The target is citrate lyase holo-[acyl-carrier protein] synthase from Amygdalobacter, or possibly one domain of it: MTSNLFSDGAKVELAKMLERREQRVLTYYNYWQKEPTATIISLKLNIPGPIKNNTQIKACFERLLKPFWAAIEAKELTYKVVFSELELLTGPEIIIAGGDLALTWKELALSIETRKTSSRLLDVDVLTKQKTLTRKDLNLPPRRCYLCDAEAKVCARSRRHSIEEMQAWIDNALRKDGLI

Our starting design is a 70-residue minibinder: EEFDFDDEYFDEEFREVLKLFRKRYKKIIIKKNGDFDSDDFFKFEKALLMMVEEEYDQYYGFDVDDDDDD

Predicted complex (target, then binder):
Amino acid sequence: MTSNLFSDGAKVELAKMLERREQRVLTYYNYWQKEPTATIISLKLNIPGPIKNNTQIKACFERLLKPFWAAIEAKELTYKVVFSELELLTGPEIIIAGGDLALTWKELALSIETRKTSSRLLDVDVLTKQKTLTRKDLNLPPRRCYLCDAEAKVCARSRRHSIEEMQAWIDNALRKDGLI
Amino acid sequence: EEFDFDDEYFDEEFREVLKLFRKRYKKIIIKKNGDFDSDDFFKFEKALLMMVEEEYDQYYGFDVDDDDDD
């Protein structure tokens, strides 16, 4: 039996994930108190199940983000690191703040998330004080589930696939892309 | 009411977590405003439900992205 990316790490309950989300929202709010026109870019992973972080997951996060940092440099975008914690039990996270260029940041986020099959593990949120930018803001359809080709949100809400099945697919996608 | 759930898709864990956070946020709103009117309650409940649903969907689903919401 071959271990996978999700074999090690602390199990994190849904309530803890929500508490971390509350902390992120507070971080955004506090930053916008000072810089109300800033674009916030939240970098994290979209991983199902209770294992949200371990040494390999952290490494995958960093490797998946290399093109993001390279693209920022190539586009000469400026930013400030607002929060960086790669060892959180709830998952590695980086929050940066850019200037008043929200659509530019959103286009970059989408290009990075769609670069490779495994890049879909990246969850790159682009927020302004007024709203979170969406794929709809760029006239793009919602994401599809790779396992069944339904809308990803509809598929998840119906719990059509087991966590183990989804984790196995993710592990295989990362191996095919050379990230593990 | 505006918060019709499809109970077939939400288990006891979801309902317990929602109940916990509903109680927490109601207490915060009352402390901040000194009172809690029904219009604020509906807006708060909708926002809370959306937050819990998003985390639930990401926890139990594959490739769900918060920025796909309207």

At the site, two binder helices lie against a target helix that presents hydrophobic Leu14, Met17 and Leu18 beside charged Arg21 and Glu22. Beyond them, binder Phe62 meets target Met166, Trp169 and Ile170, and an acidic tail runs past the target's lysines and arginines. All structures and outcomes here are computed, and none has been confirmed by experiment. Each trial alters the best binder so far, which we call the baseline.

We begin with Val52→Leu, in the binder's second helix, where valine rests on target Leu18. The design ranks worse. Leucine finds no new partner, while binder Met51 slips off Leu18 and binder Asp11 loses its salt bridge to target Arg159. The extra bulk may unsettle the fit without adding useful packing.

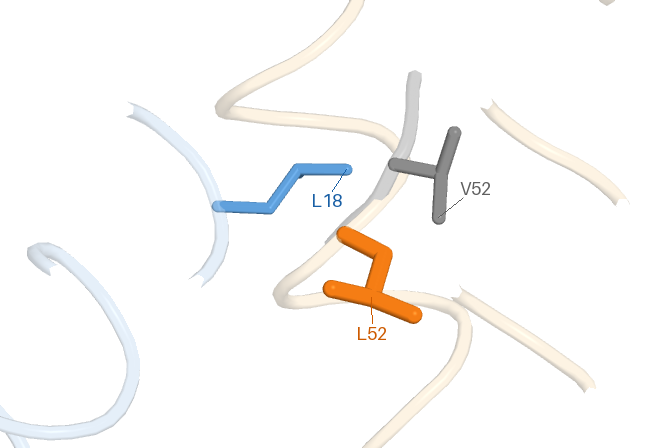
Val52→Leu beside target Leu18, with the old side chain in gray, the new one in orange and the target in blue. Throughout, dashed lines are the polar contacts of just the one model drawn; the description keeps to bonds found in a majority of the models.

Next door, Met51→Ala shortens a side chain that lies against target Leu18 and Arg21. This is expected to hurt. Alanine reaches only Arg21, so lost hydrophobic contact is a plausible cause.

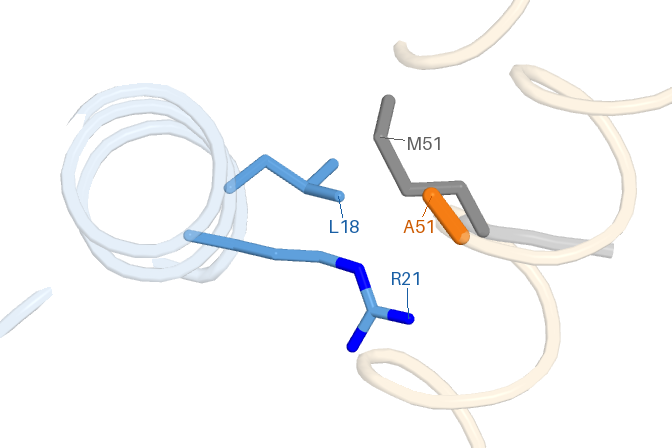
Met51→Ala with target Leu18 and Arg21.

Met51→Leu offers those same two target residues a branched side chain. It is inferior by the score. Leucine touches both, so its own contacts do not explain the result, though methionine's flexibility may matter. As with alanine, binder Asp65 loses a salt bridge to target Arg143.

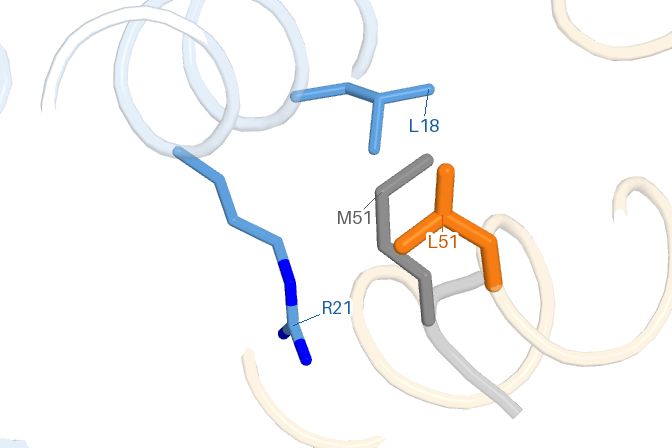
Met51→Leu with target Leu18 and Arg21.

Now take Val17→Tyr/Tyr60→Phe. Val17, in the first helix, touches target Leu14, while Tyr60, in the second, touches target Arg159 and Ile163. The pair ranks far worse, and the binder cannot be placed reliably. Crowding at position 17 or the missing hydroxyl at 60 could be responsible.

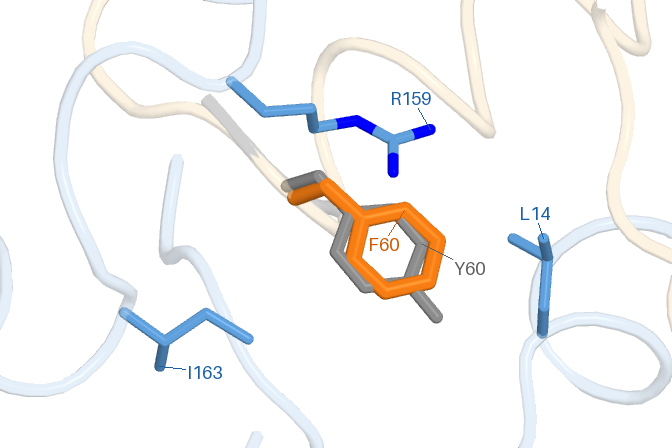
Tyr60→Phe with target Leu14, Arg159 and Ile163.

Val17→Tyr/Asp57→Tyr combines the same change near target Leu14 with the removal of a second-helix salt bridge to target Arg157. This also ranks far worse, again without a trustworthy placement. The shared tyrosine at 17 is a natural suspect, but neither trial isolates it.

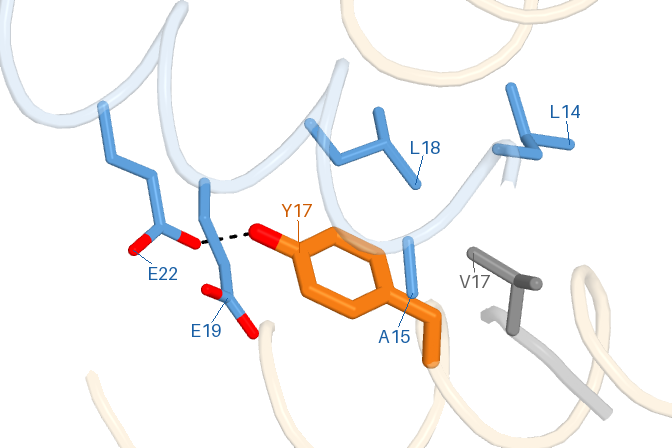
Val17→Tyr with target Leu14, Ala15, Leu18, Glu19 and Glu22.

Glu54→Ser/Asp63→Val removes two negative charges from the starting design. Glu54, in the second helix, forms a salt bridge with target Arg21, and Asp63, in the tail, pairs with target Arg120 and Arg143. The design ranks better and becomes the baseline. Ser54 hydrogen-bonds to Arg21, and Val63 settles against target Ala152, Lys153 and Ala156. Binder Phe62 adds contact with target Leu147, and binder Val64 with target Asn46 and Asp123. The tail seems to trade charge pairing for closer packing, although we cannot credit either substitution alone.

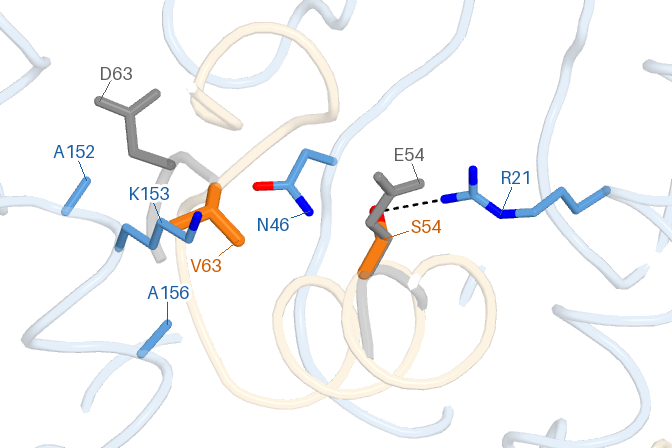
Glu54→Ser/Asp63→Val, with the old binder laid onto the new pose, among target Arg21, Asn46, Ala152, Lys153 and Ala156.

On this baseline comes Val52→Ile/Tyr59→Arg. Val52 touches target Leu18. Tyr59, in the same helix, nestles among target Glu13, Leu14, Met17, Gly49, Pro50 and Lys52, and hydrogen-bonds to the backbone of target Val12. The pair is expected to hurt greatly. Isoleucine still touches Leu18, but arginine retains only Gly49. Losing the aromatic ring's broad contact is the likelier cause.

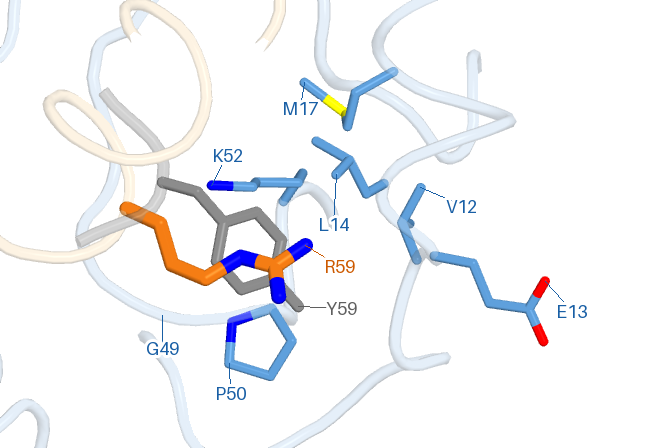
Tyr59→Arg with target Val12, Glu13, Leu14, Met17, Gly49, Pro50 and Lys52.

Met51→Trp/Val64→Ile enlarges both the methionine on target Leu18 and Arg21 and the tail valine on target Asn46 and Asp123. It is far inferior by the score. Tryptophan exchanges Leu18 for target Val25, isoleucine adds target Arg143, and binder Glu55 leaves target Leu14 and Met17. The large ring may disturb how the helices meet, but the two effects cannot be separated.

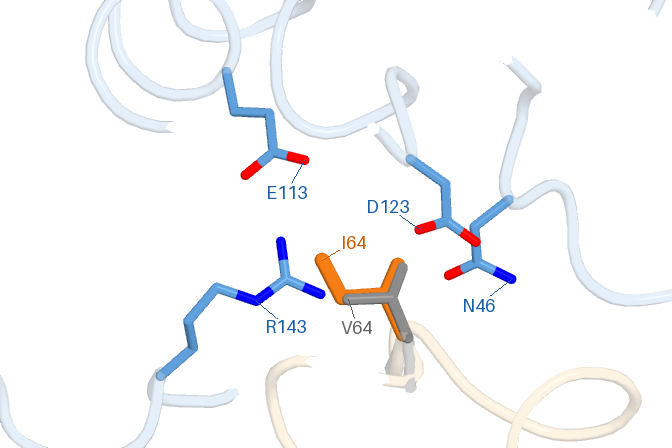
Val64→Ile with target Asn46, Glu113, Asp123 and Arg143.

Further along the tail, Asp68→Asn neutralizes a residue that now forms a salt bridge with target Lys153. The ranking is about the same, and the baseline stays. Asparagine hydrogen-bonds to that lysine, suggesting that a polar partner is enough here.

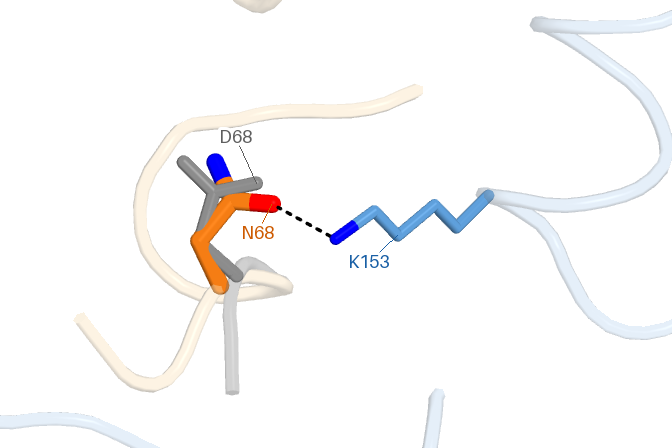
Asp68→Asn with target Lys153.

Tyr25→Leu/Phe62→Leu replaces two aromatic residues. Tyr25, in the first helix, hydrogen-bonds to target Glu22, while Phe62 sits among target Pro48, Leu147, Met166, Trp169 and Ile170. This ranks worse. Leu25 only grazes Glu22, and Leu62 keeps most of the hydrophobic patch but loses Pro48 and a backbone hydrogen bond to target Arg120. Either site could account for the decline.

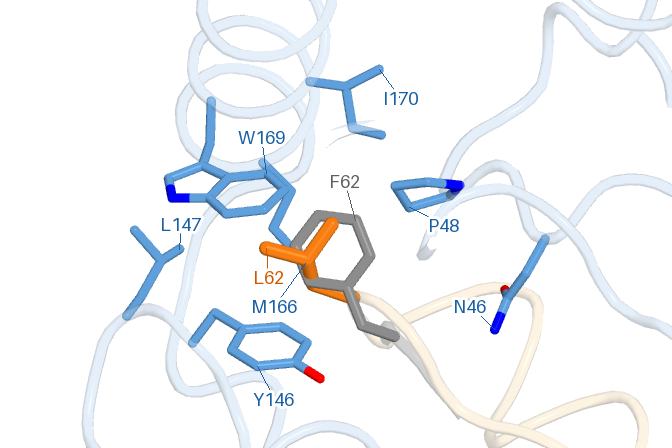
Phe62→Leu with target residues including Pro48, Leu147, Met166, Trp169 and Ile170.

We return to Val52→Leu, now alongside Ser54 and Val63, with the valine still resting on target Leu18. It is superior by the score and joins the baseline. Leucine spans target Leu14 and Leu18, and binder Glu55 gains a salt bridge to target Arg24. Binder Met51 again leaves Leu18, but the added reach may now compensate. One substitution can thus have opposite effects in different backgrounds.

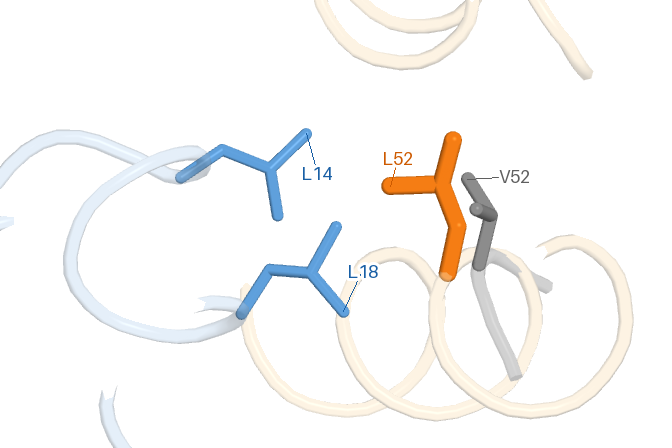
Val52→Leu with target Leu14 and Leu18.

Met51→Ala also comes around again, with methionine now touching only target Arg21. The design ranks far worse. Alanine still contacts that arginine, but binder Ser54 loses its hydrogen bond to it. Methionine may help position Arg21, though the contacts hardly explain so large a drop.

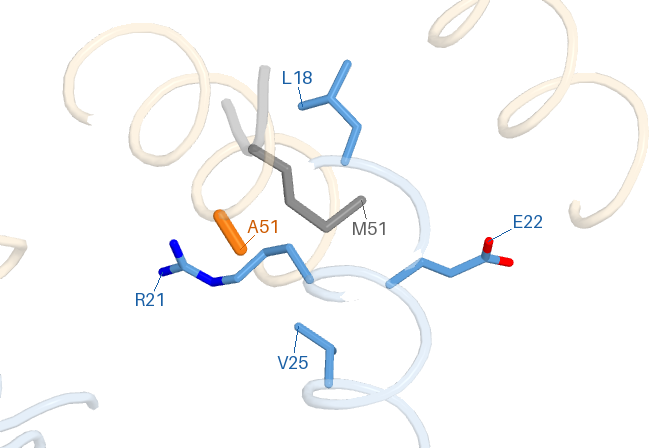
Met51→Ala with target Leu18, Arg21, Glu22 and Val25.

Tyr9→Gly/Asp66→Glu changes loops at both ends of the binder. Tyr9 lies against target Arg157 and Arg159. Asp66 pairs with target Lys106 and touches target Thr134 and Arg135. The ranking barely moves, so neither substitution is kept. Glycine makes no consistent contact, while glutamate keeps aspartate's partners and adds a hydrogen bond to the Arg135 backbone. Both changes may be harmless, or they may cancel.

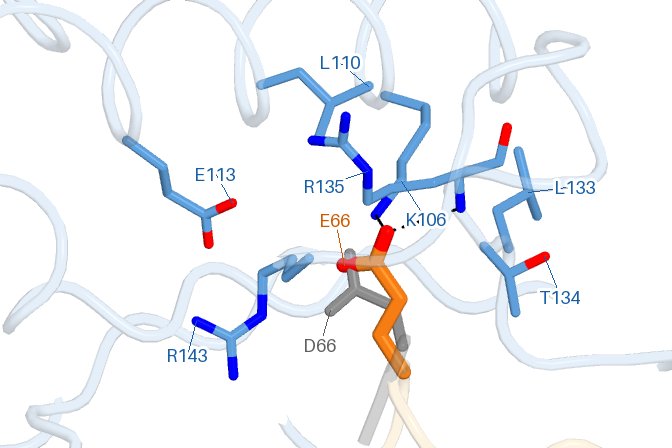
Asp66→Glu with target residues including Lys106, Glu113, Thr134 and Arg135.

Val64→Ser puts a hydroxyl where valine meets target Asn46 and Asp123. This is expected to make little difference, and the baseline stands. Serine hydrogen-bonds to target Arg143, perhaps offsetting the lost packing. The bond from binder Ser54 to target Arg21 disappears here too, so its loss alone probably does not explain the cost of Met51→Ala.

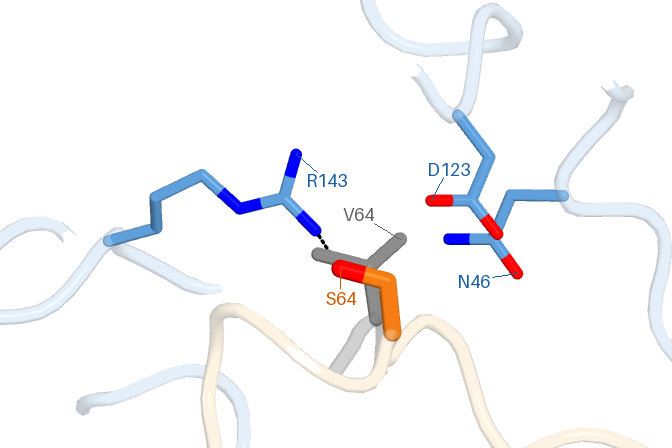
Val64→Ser with target Asn46, Asp123 and Arg143.

Gln58→Leu alters a second-helix residue that only brushes target Arg21, Ile47, Pro48 and Asp123. It is far inferior by the score, and no dependable arrangement of the complex emerges. Leucine may be poorly suited to these partly charged surroundings, but there are no reliable new contacts to confirm that.

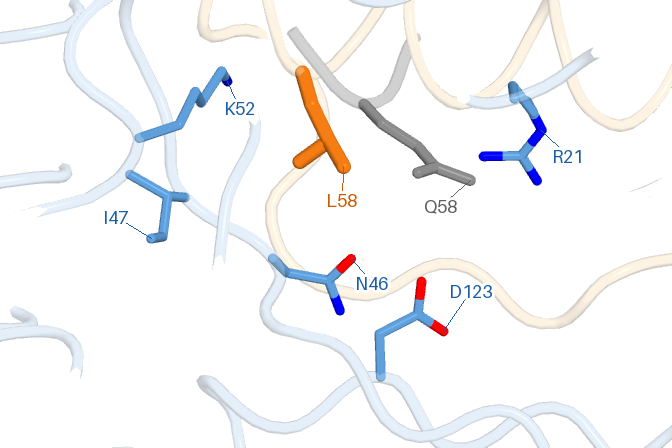
Gln58→Leu with target Arg21, Asn46, Ile47, Lys52 and Asp123.

The best design overall carries Val52→Leu/Glu54→Ser/Asp63→Val, ranks far better than the start and has a confidently predicted interface: EEFDFDDEYFDEEFREVLKLFRKRYKKIIIKKNGDFDSDDFFKFEKALLMMLESEYDQYYGFVVDDDDDD

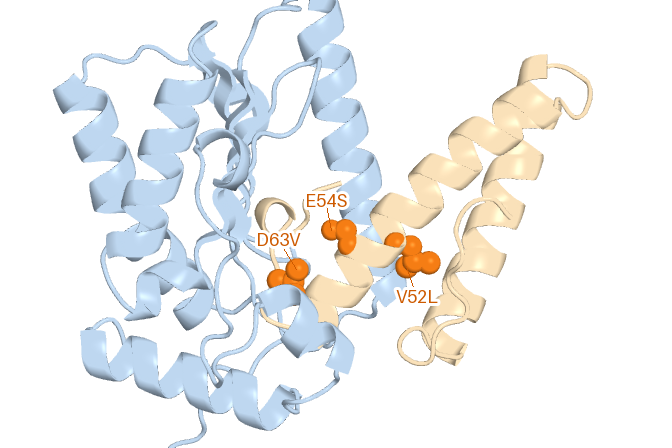
The whole final complex, with the target in pale blue, the binder in pale orange and the substituted side chains as orange spheres.

So what does this target want from a binder? Along the target helix bearing Leu14, Leu18 and Arg21, the predictions favor flexible methionine at binder position 51 and leucine at 52, the latter once small, polar Ser54 and nonpolar Val63 are present. Val63 shows no steady contact in the final model, so any contribution may be indirect. On the evidence of paired substitutions, the predictions also favor keeping the binder's aromatic residues: Tyr59 by target Gly49 and Pro50, Phe62 by target Trp169, and Tyr25 by target Glu22.

The tail appears more forgiving, accepting neutral polar side chains at 64 and 68. The predictions argue against shortening or branching Met51 and against leucine in place of polar Gln58, however light its contacts look. More tentatively, they favor keeping position 17 small, Tyr60 intact and an acid at 57 facing target Arg157.